# Nanobody replacements against UPF0342 protein HPY66_3350

## Target and binding site

The target is UPF0342 protein HPY66_3350 from Bacillota, and the sequence shown may be one domain of it. The binder is a 112-residue nanobody. The structures and binding outcomes described here are all computed; none has been measured.

Target sequence: MNPYDIAHQLARTLKDSPEYKEYRELKKVVDADEEKKKIVEDFRKKQYELQTMKAMGQDIGEGEMEKLHYLYNLASMDENIKSLIRAEQRLGQLLTDIYKIIGDALKPEEQI

Starting binder sequence: EVQLVESGGGLVQAGGSLRLSCVASGITLSSNATAWYRQPPGNERDWVATIFFFLTFYADSVKGRFTVSRDNAKNTLYLQMNSLEPEDTATYYCWDGDNQIWGQGTLVTVSS

Modelled complex:
Amino acid sequence: MNPYDIAHQLARTLKDSPEYKEYRELKKVVDADEEKKKIVEDFRKKQYELQTMKAMGQDIGEGEMEKLHYLYNLASMDENIKSLIRAEQRLGQLLTDIYKIIGDALKPEEQI
Amino acid sequence: EVQLVESGGGLVQAGGSLRLSCVASGITLSSNATAWYRQPPGNERDWVATIFFFLTFYADSVKGRFTVSRDNAKNTLYLQMNSLEPEDTATYYCWDGDNQIWGQGTLVTVSS
Repeated sequence: MNPYDIAHQLARTLKDSPEYKEYRELKKVVDADEEKKKIVEDFRKKQYELQTMKAMGQDIGEGEMEKLHYLYNLASMDENIKSLIRAEQRLGQLLTDIYKIIGDALKPEEQI
Repeated sequence: EVQLVESGGGLVQAGGSLRLSCVASGITLSSNATAWYRQPPGNERDWVATIFFFLTFYADSVKGRFTVSRDNAKNTLYLQMNSLEPEDTATYYCWDGDNQIWGQGTLVTVSS
């Protein structure tokens, strides 16, 4: 069985995982409410903008960070949005663990 | 009782260093969004530094001099302040974004 066949099996397994299912259900609930959907979109857009500015070495003004804090506070006031954010973190951790398994297996020698 | 308690403030001469601590009790300190703010005498509260998920952000006025960090085992947020200047004189506050709470503040006075 070649690596591409196994990668497709892994992708199917990930889509059936509790982490992905929880994320999908919470995203469906949040996206069904246009006000909540907009809150999440505004928050994610600002988060991405600041991450990009930091990666490019740009200065991040006090107003930009306070806007991010405001949007995060707004998102955190809704239990479904809060749960969605946490579900995304859990799914991200699952993917990180998988990448670590692959990376450890490909280490040339020294087992740590 | 749920609270954040800052400590480590005091009187220090310009060029000196201080490390502020913010210990959370009654709650687990947020892993997603924690920050330091400061309020100079007679002025508005200003943003200082943030840990947001995996990233750290700093106000331009403290970049390179201050370092924000956290110790999850001790449920504590830190602010290491180096090369202190009189303009850093303020009451420093800890903020937890998940729980929407502030600490009571710790006074830092930097003398010439």

The site is mostly helical. Target residues F43, L50, M65, L68 and Y72 offer greasy or aromatic surface, while K82, R86 and R90 add positive charge. A short loop, G57 to I60, lies at one edge, with acidic E62 nearby.

In the starting model, CDR2 of the binder supplies much of the apolar contact: F52 packs against target F43, Q47, L68 and Y72, and F57 against L50, K54, I60 and M65. From CDR1, N32 hydrogen-bonds to target Y72 and Q89. From CDR3, W95 packs against H69 and D98 hydrogen-bonds to Y72. This design is the first current lead.

## Y58D

Y58D is predicted to be roughly neutral for binding. Binder Y58, at the end of CDR2, makes only marginal contact with target I60, and D58 makes no steady contact at all. Little is lost because little was there, which probably explains the result. The current lead stays as it was.

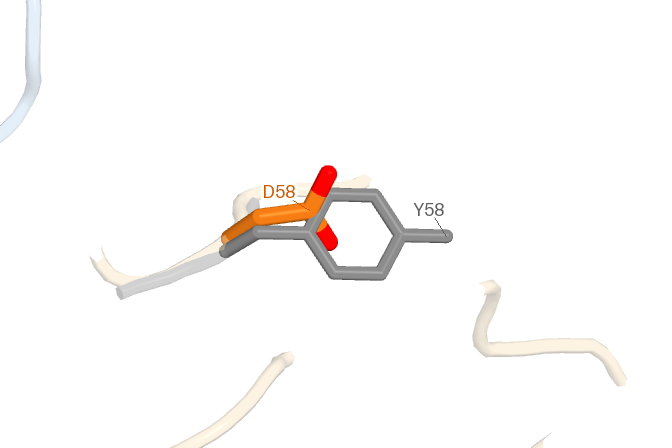
Close-up of Y58D, with the old side chain in gray and the new one in orange; no target residue (blue) is close enough to be drawn. Dashes in these pictures mark polar contacts in a single prediction; the discussion ignores those that don't recur across predictions.

## N32V/F52I/F53Y

Against the current lead, N32V/F52I/F53Y is predicted to leave the nanobody a poorer binder. In the lead, N32 hydrogen-bonds to target Y72 and Q89, F52 fills the area around F43, Q47, L68 and Y72, and F53 packs on I85 and Q89. The candidate's placement on the target is too uncertain for its new contacts to be read. V32 cannot make the side-chain hydrogen bonds of asparagine, and I52 is not aromatic; either may contribute, but the three replacements are not separated. The lead is kept.

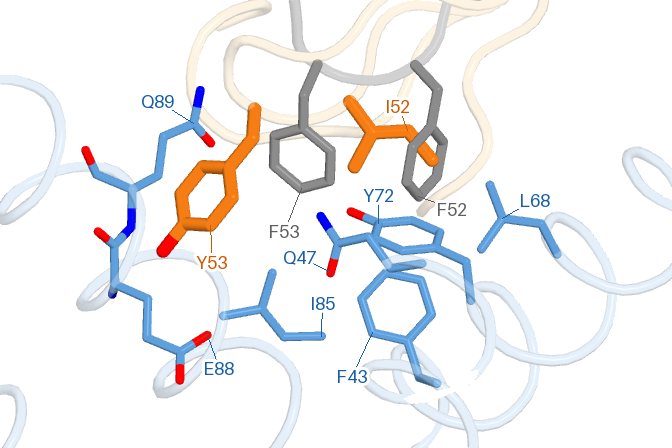
Close-up of F52I and F53Y, with target residues F43, Q47, L68, Y72, I85, E88 and Q89.

## F53K/T56W/F57I

F53K/T56W/F57I likely makes the nanobody a much looser binder than the current lead. All three positions are in CDR2. In the lead, F53 packs on target I85 and Q89, T56 makes a backbone hydrogen bond to K54, and F57 covers L50, K54, I60 and M65. Again the modelled placement is unreliable, so the contacts cannot explain the loss. One plausible factor is K53, which brings positive charge to a side of the site that already holds R86 and R90. The lead does not change.

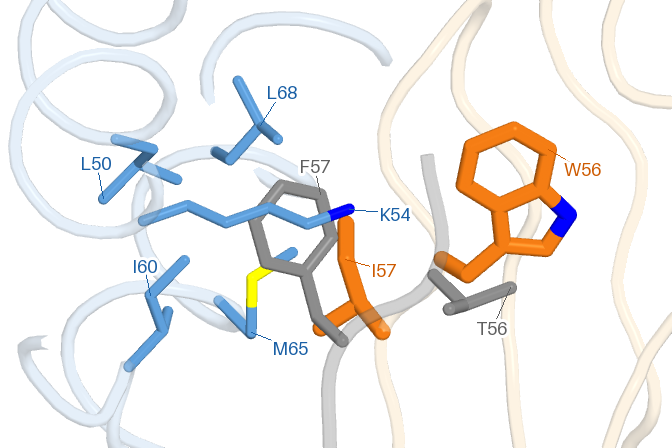
Close-up of T56W and F57I, with target residues L50, K54, I60, M65 and L68.

## A33M

A33M is predicted to be highly favorable for binding. The CDR1 residue A33 touches only target Y72; M33 reaches F43 and L68 as well. Nearby contacts also shift: S31 gains a backbone hydrogen bond to R86, and N32 now hydrogen-bonds to R86 instead of Y72, while F52 gives up Q47 and L68. The longer apolar side chain likely helps by covering more of the greasy surface. A33M is carried forward as the new lead.

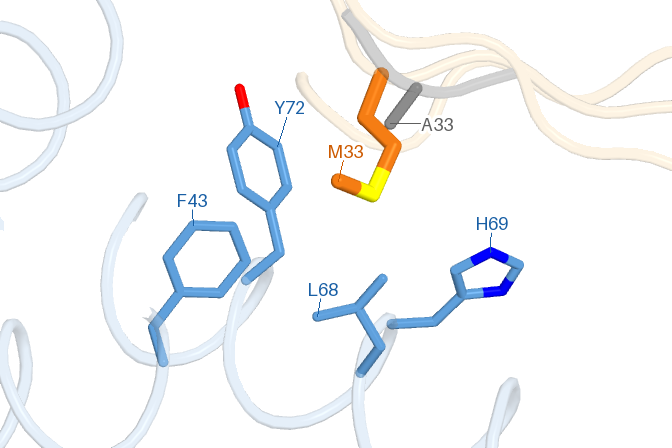
Close-up of A33M, with target residues F43, L68, H69 and Y72.

## L29S/D98E/Q100K

Against the current lead, L29S/D98E/Q100K is predicted to leave the nanobody a far poorer binder. L29, in CDR1, has no steady target contact before or after. In CDR3, D98 forms salt bridges with target K82 and R86, and E98 keeps only the one with R86. Q100 hydrogen-bonds to N73, whereas K100 merely packs there. S31 and N32 also lose their contacts with R86. The loss of several polar contacts may account for the drop, but no single replacement can be blamed. The lead stays.

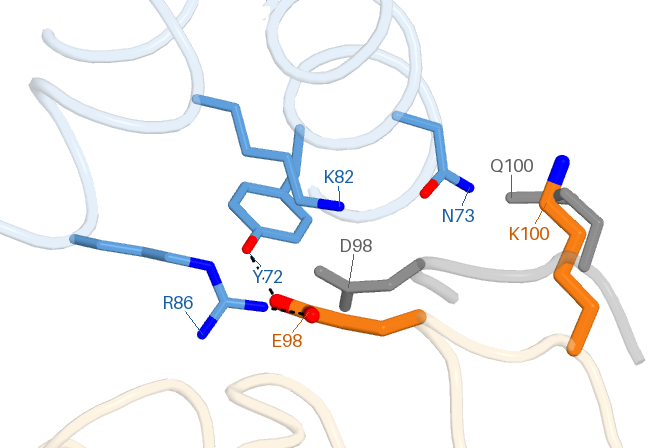
Close-up of D98E and Q100K, with target residues Y72, N73, K82 and R86.

## S31D/L55N/G97A

S31D/L55N/G97A likely makes the nanobody a tighter binder than the current lead. In CDR1, D31 keeps the backbone hydrogen bond of S31 to target R86 and adds a salt bridge with R90. In CDR2, L55 packs on Q47 and Q51, while N55 hydrogen-bonds to Q51 and Q89. In CDR3, A97 packs on Y72, which G97 hardly reaches. Q100 loses its hydrogen bond to N73. Negative charge beside arginine and a polar partner for glutamines both suit this surface, though their shares in the gain are unknown. All three replacements are carried forward.

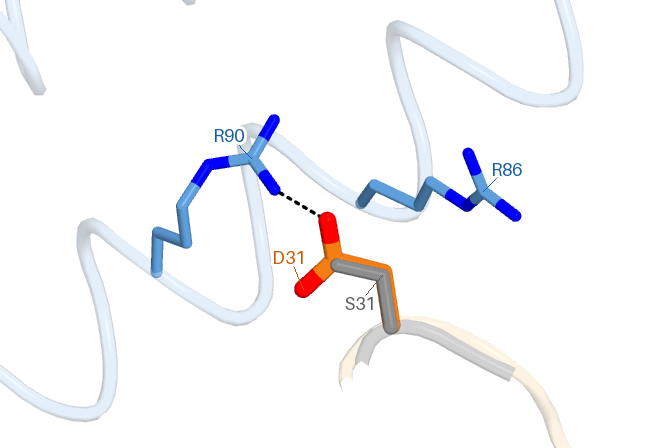
Close-up of S31D, with target residues R86 and R90.

## W95Q

W95Q is predicted to be unfavorable for binding. W95, in CDR3, packs on target H69; Q95 makes only slight contact with it. Two polar gains, a D98 salt bridge with K82 and a Q100 hydrogen bond to N73, do not compensate. As this is a single replacement, the loss traces to position 95, probably through the missing aromatic surface. The lead keeps W95.

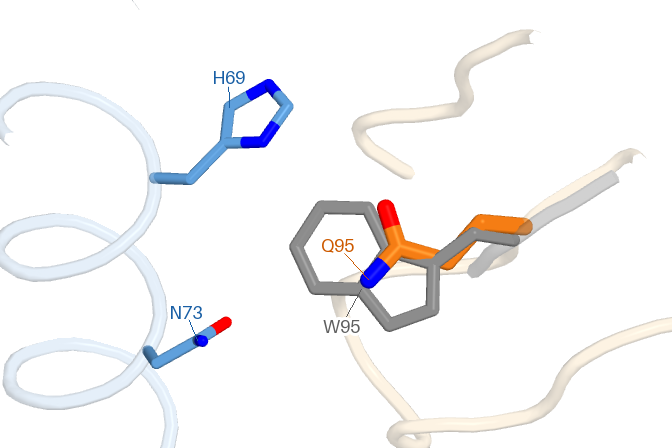
Close-up of W95Q, with target residues H69 and N73.

## D31N/A97T/D98N

Against the current lead, D31N/A97T/D98N is predicted to leave the nanobody a poorer binder. D31 and D98 hold salt bridges with target R90 and R86 respectively, and asparagine, being neutral, can form neither. T97 exchanges packing on Y72 for packing on H69 and a backbone hydrogen bond to N73. The lost charge is the likeliest cause, although A97T may contribute. The lead is retained.

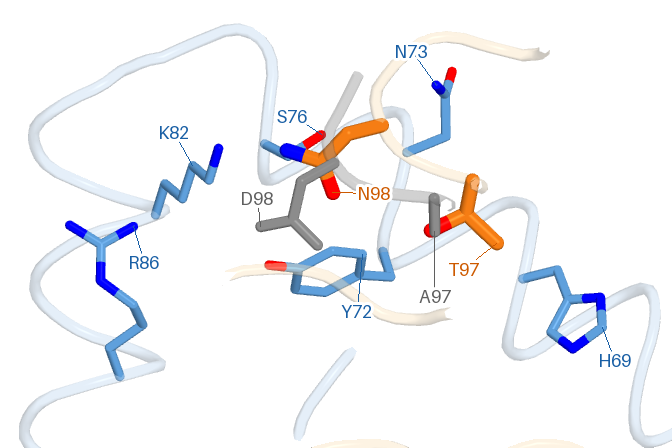
Close-up of A97T and D98N, with target residues H69, Y72, N73, S76, K82 and R86.

## F52V/F54N/F57D

F52V/F54N/F57D likely makes the nanobody a much looser binder than the current lead. F52 now packs on target F43, Y72, I85 and Q89; V52 holds no steady contact. F54 packs on Q93, and N54 hydrogen-bonds to it instead. F57 spans L50, Q51, K54, I60 and M65, while D57 retains only M65 and gains a salt bridge with K54. The sharp reduction in apolar contact in CDR2 likely outweighs the new polar ones. The lead is unchanged.

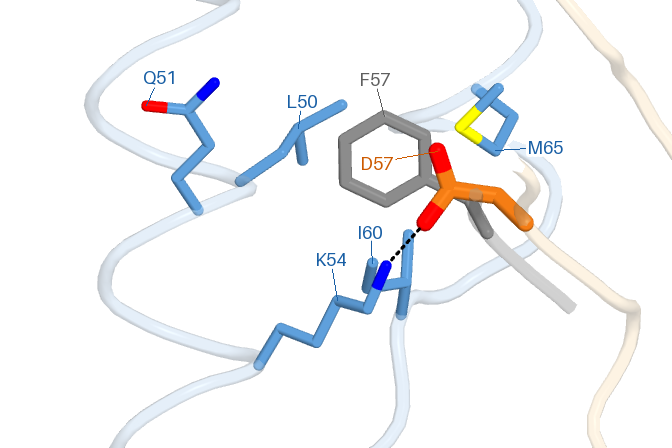
Close-up of F57D, with target residues L50, Q51, K54, I60 and M65.

## M33I/N55H/T56P

M33I/N55H/T56P is predicted to be strongly unfavorable for binding. I33 packs only on target Y72, without the F43 and L68 contacts of M33. H55 keeps the hydrogen bond to Q51 but not the one to Q89. P56 retains the backbone hydrogen bond to K54 and loses the side-chain one. Each replacement gives up something, so the fall cannot be assigned to one of them. The lead stays.

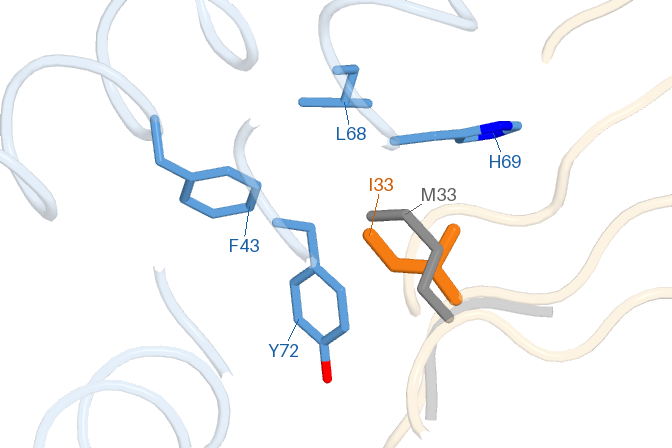
Close-up of M33I, with target residues F43, L68, H69 and Y72.

## F54H

Against the current lead, F54H is predicted to leave the nanobody an essentially unchanged binder. F54, in CDR2, packs on target Q93; H54 does the same and adds a hydrogen bond. Histidine is also a flat ring, which may be why the swap is tolerated. F54 remains in the lead.

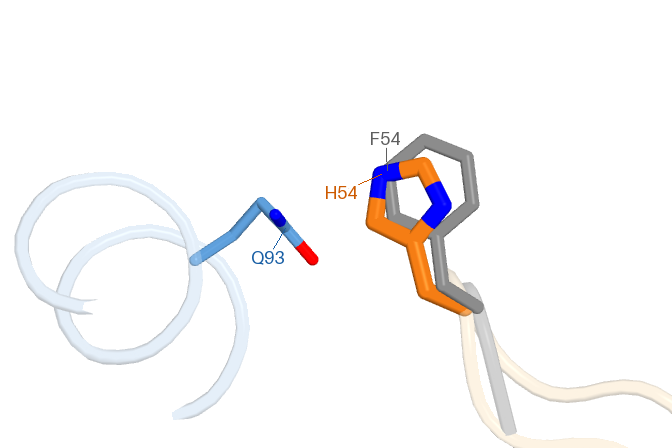
Close-up of F54H, with target residue Q93.

## D31A/T50I/D98V

D31A/T50I/D98V likely makes the nanobody a much looser binder than the current lead. D31 and D98 supply the salt bridges to target R90 and R86, and T50, in CDR2, hydrogen-bonds to H69. The candidate has no reliable modelled placement, so its new contacts stay unknown. Removing two negative charges opposite arginines is a likely contributor. The lead is kept.

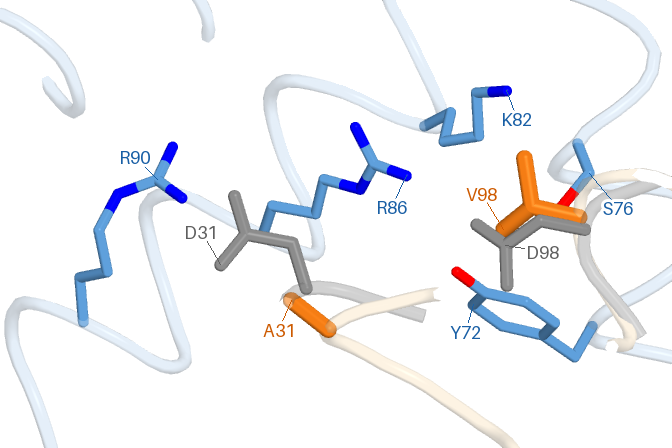
Close-up of D31A and D98V, laid onto the earlier design's pose, with target residues Y72, S76, K82, R86 and R90.

## D98L

D98L is predicted to be unfavorable for binding. D98 hydrogen-bonds to target Y72 and forms a salt bridge with R86. L98 has neither, offering a backbone hydrogen bond to N73 and packing on K82. D31 and N32 also lose their hydrogen bonds to R86. With only one replacement made, the result points to the value of an acid here. D98 stays in the lead.

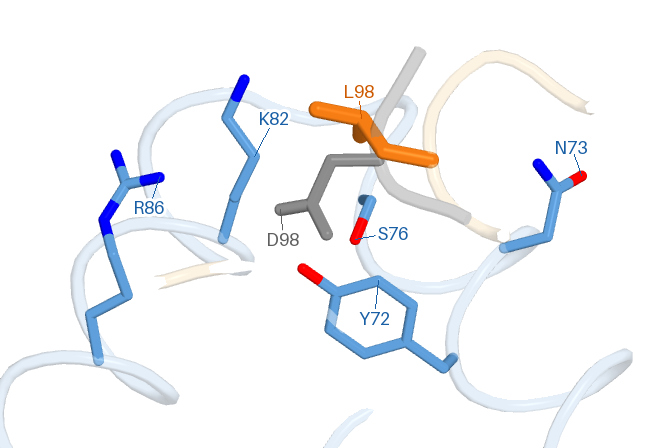
Close-up of D98L, with target residues Y72, N73, S76, K82 and R86.

## N32I/A35N/F53Y

Against the current lead, N32I/A35N/F53Y is predicted to leave the nanobody a far poorer binder. N32 hydrogen-bonds to target R86, while I32 only grazes Y72. N35, also in CDR1, gains a hydrogen bond to H69. Y53 packs on Q89 alone, where F53 also covers R86 and R90. Framework residue W47 loses its contacts with E62. Weakened contact around R86 may matter most, but the replacements are not separated. The lead holds.

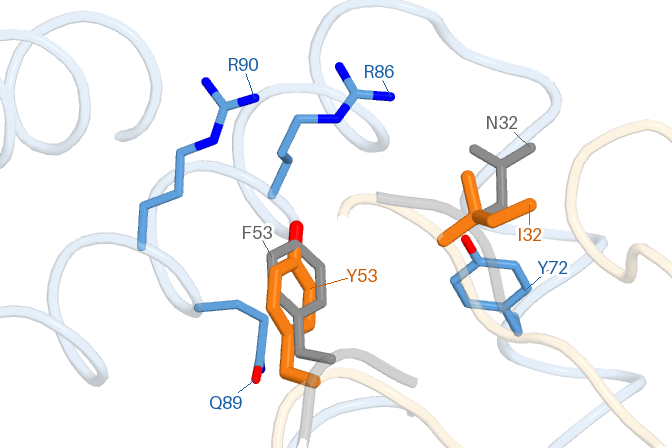
Close-up of N32I and F53Y, with target residues Y72, R86, Q89 and R90.

## A35I/F52Y/F53N

A35I/F52Y/F53N likely makes the nanobody a much looser binder than the current lead. I35 gains packing on target H69. Y52 keeps F43 and Y72 and hydrogen-bonds to Q89, but no longer packs on I85. N53 contacts only Q89. M33 also loses F43, and framework Y37 its hydrogen bond to H69. Less apolar coverage is a reasonable explanation, with no replacement singled out. The lead remains.

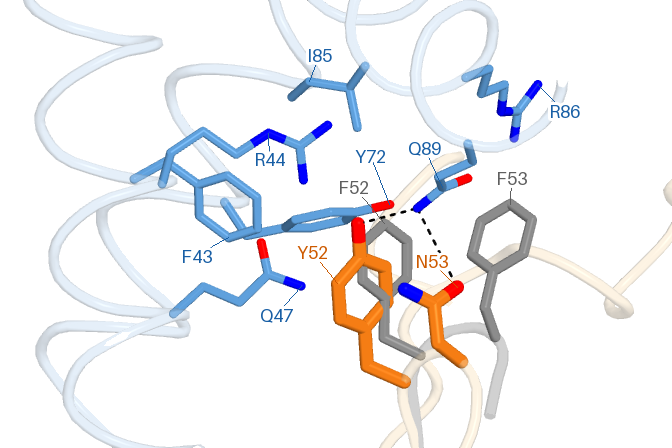
Close-up of F52Y and F53N, with target residues F43, R44, Q47, Y72, I85, R86 and Q89.

## N32V/T50I/D98E

N32V/T50I/D98E is predicted to be strongly unfavorable for binding. V32 has only slight contact with target Y72 and R86, and I50 packs on H69 where T50 hydrogen-bonds to it. E98 looks sound, with salt bridges to both K82 and R86. Suspicion therefore falls on the two polar-to-apolar changes, without proof. The lead is unchanged.

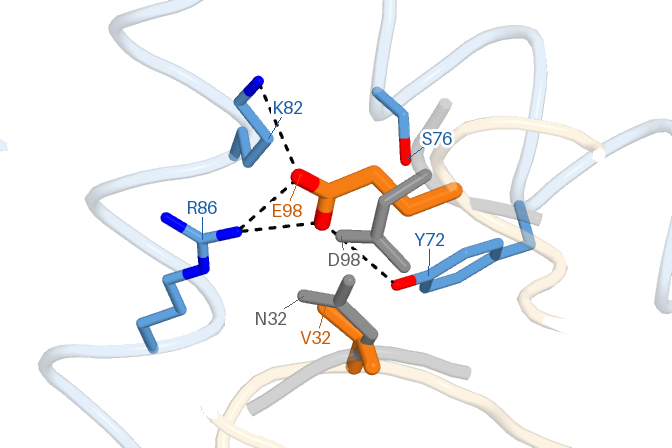
Close-up of N32V and D98E, with target residues Y72, S76, K82 and R86.

## T28S/F52W/D98E

Against the current lead, T28S/F52W/D98E is predicted to leave the nanobody a better binder. Position 28, in CDR1, has no steady target contact either way. W52 packs on the same target residues as F52: F43, Y72, I85 and Q89. E98 gives up the hydrogen bond to Y72 but forms salt bridges with both K82 and R86, and its backbone hydrogen-bonds to N73. N32 turns from R86 back to Y72. The added salt bridge and larger aromatic surface may both help; their shares are not resolved. All three replacements are carried forward.

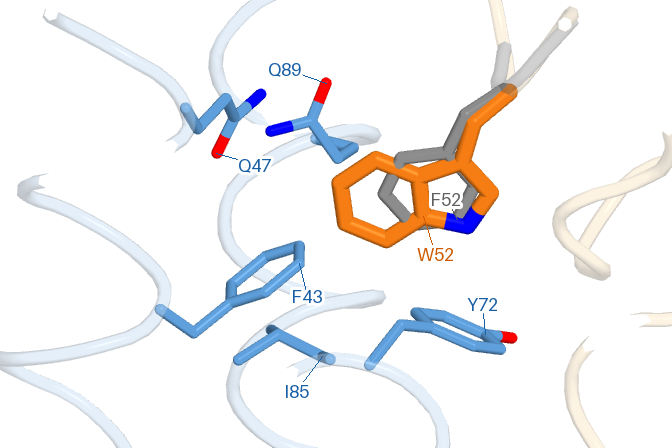
Close-up of F52W, with target residues F43, Q47, Y72, I85 and Q89.

## The final design

The last lead is the best design overall, predicted to bind far better than the start. It carries T28S, S31D, A33M, F52W, L55N, G97A and D98E.

Final binder sequence: EVQLVESGGGLVQAGGSLRLSCVASGISLSDNMTAWYRQPPGNERDWVATIWFFNTFYADSVKGRFTVSRDNAKNTLYLQMNSLEPEDTATYYCWDAENQIWGQGTLVTVSS

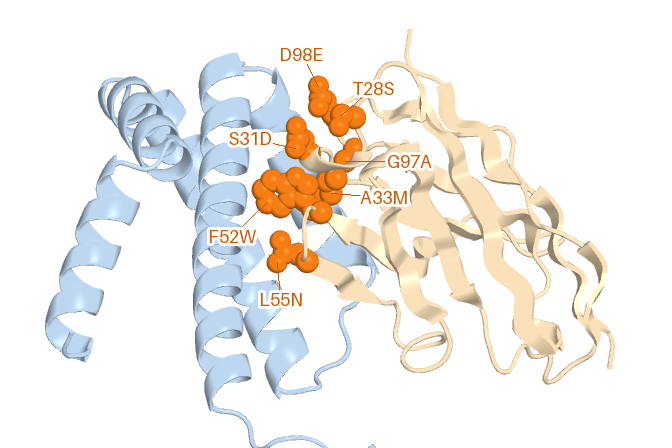
The whole final complex, with the target in pale blue, the binder in pale orange, and side chains that differ from the start as orange spheres.

## What this target wants from a binder

The predictions favor a greasy, aromatic center flanked by negative charge. The clearest evidence comes from single replacements: methionine over alanine at 33, against target F43, L68 and Y72; tryptophan over glutamine at 95, against H69; and aspartate over leucine at 98, near R86.

Other preferences rest on combined replacements and are less certain. Position 52 appears to want a large aromatic, and 57 a phenylalanine over L50, I60 and M65. Position 31 seems to suit an acid facing R86 and R90. Glutamate at 98 appears in both improved and weakened candidates, so it looks acceptable, not decisive. N32, T50 and F53 are best left alone, since every candidate that changes them is predicted to be worse.

Positions 54 and 58 are more forgiving: F54H and Y58D cost almost nothing. What the predictions advise against is trimming the apolar side chains at 33, 52 and 57, or neutralizing the acids that face the target's arginines.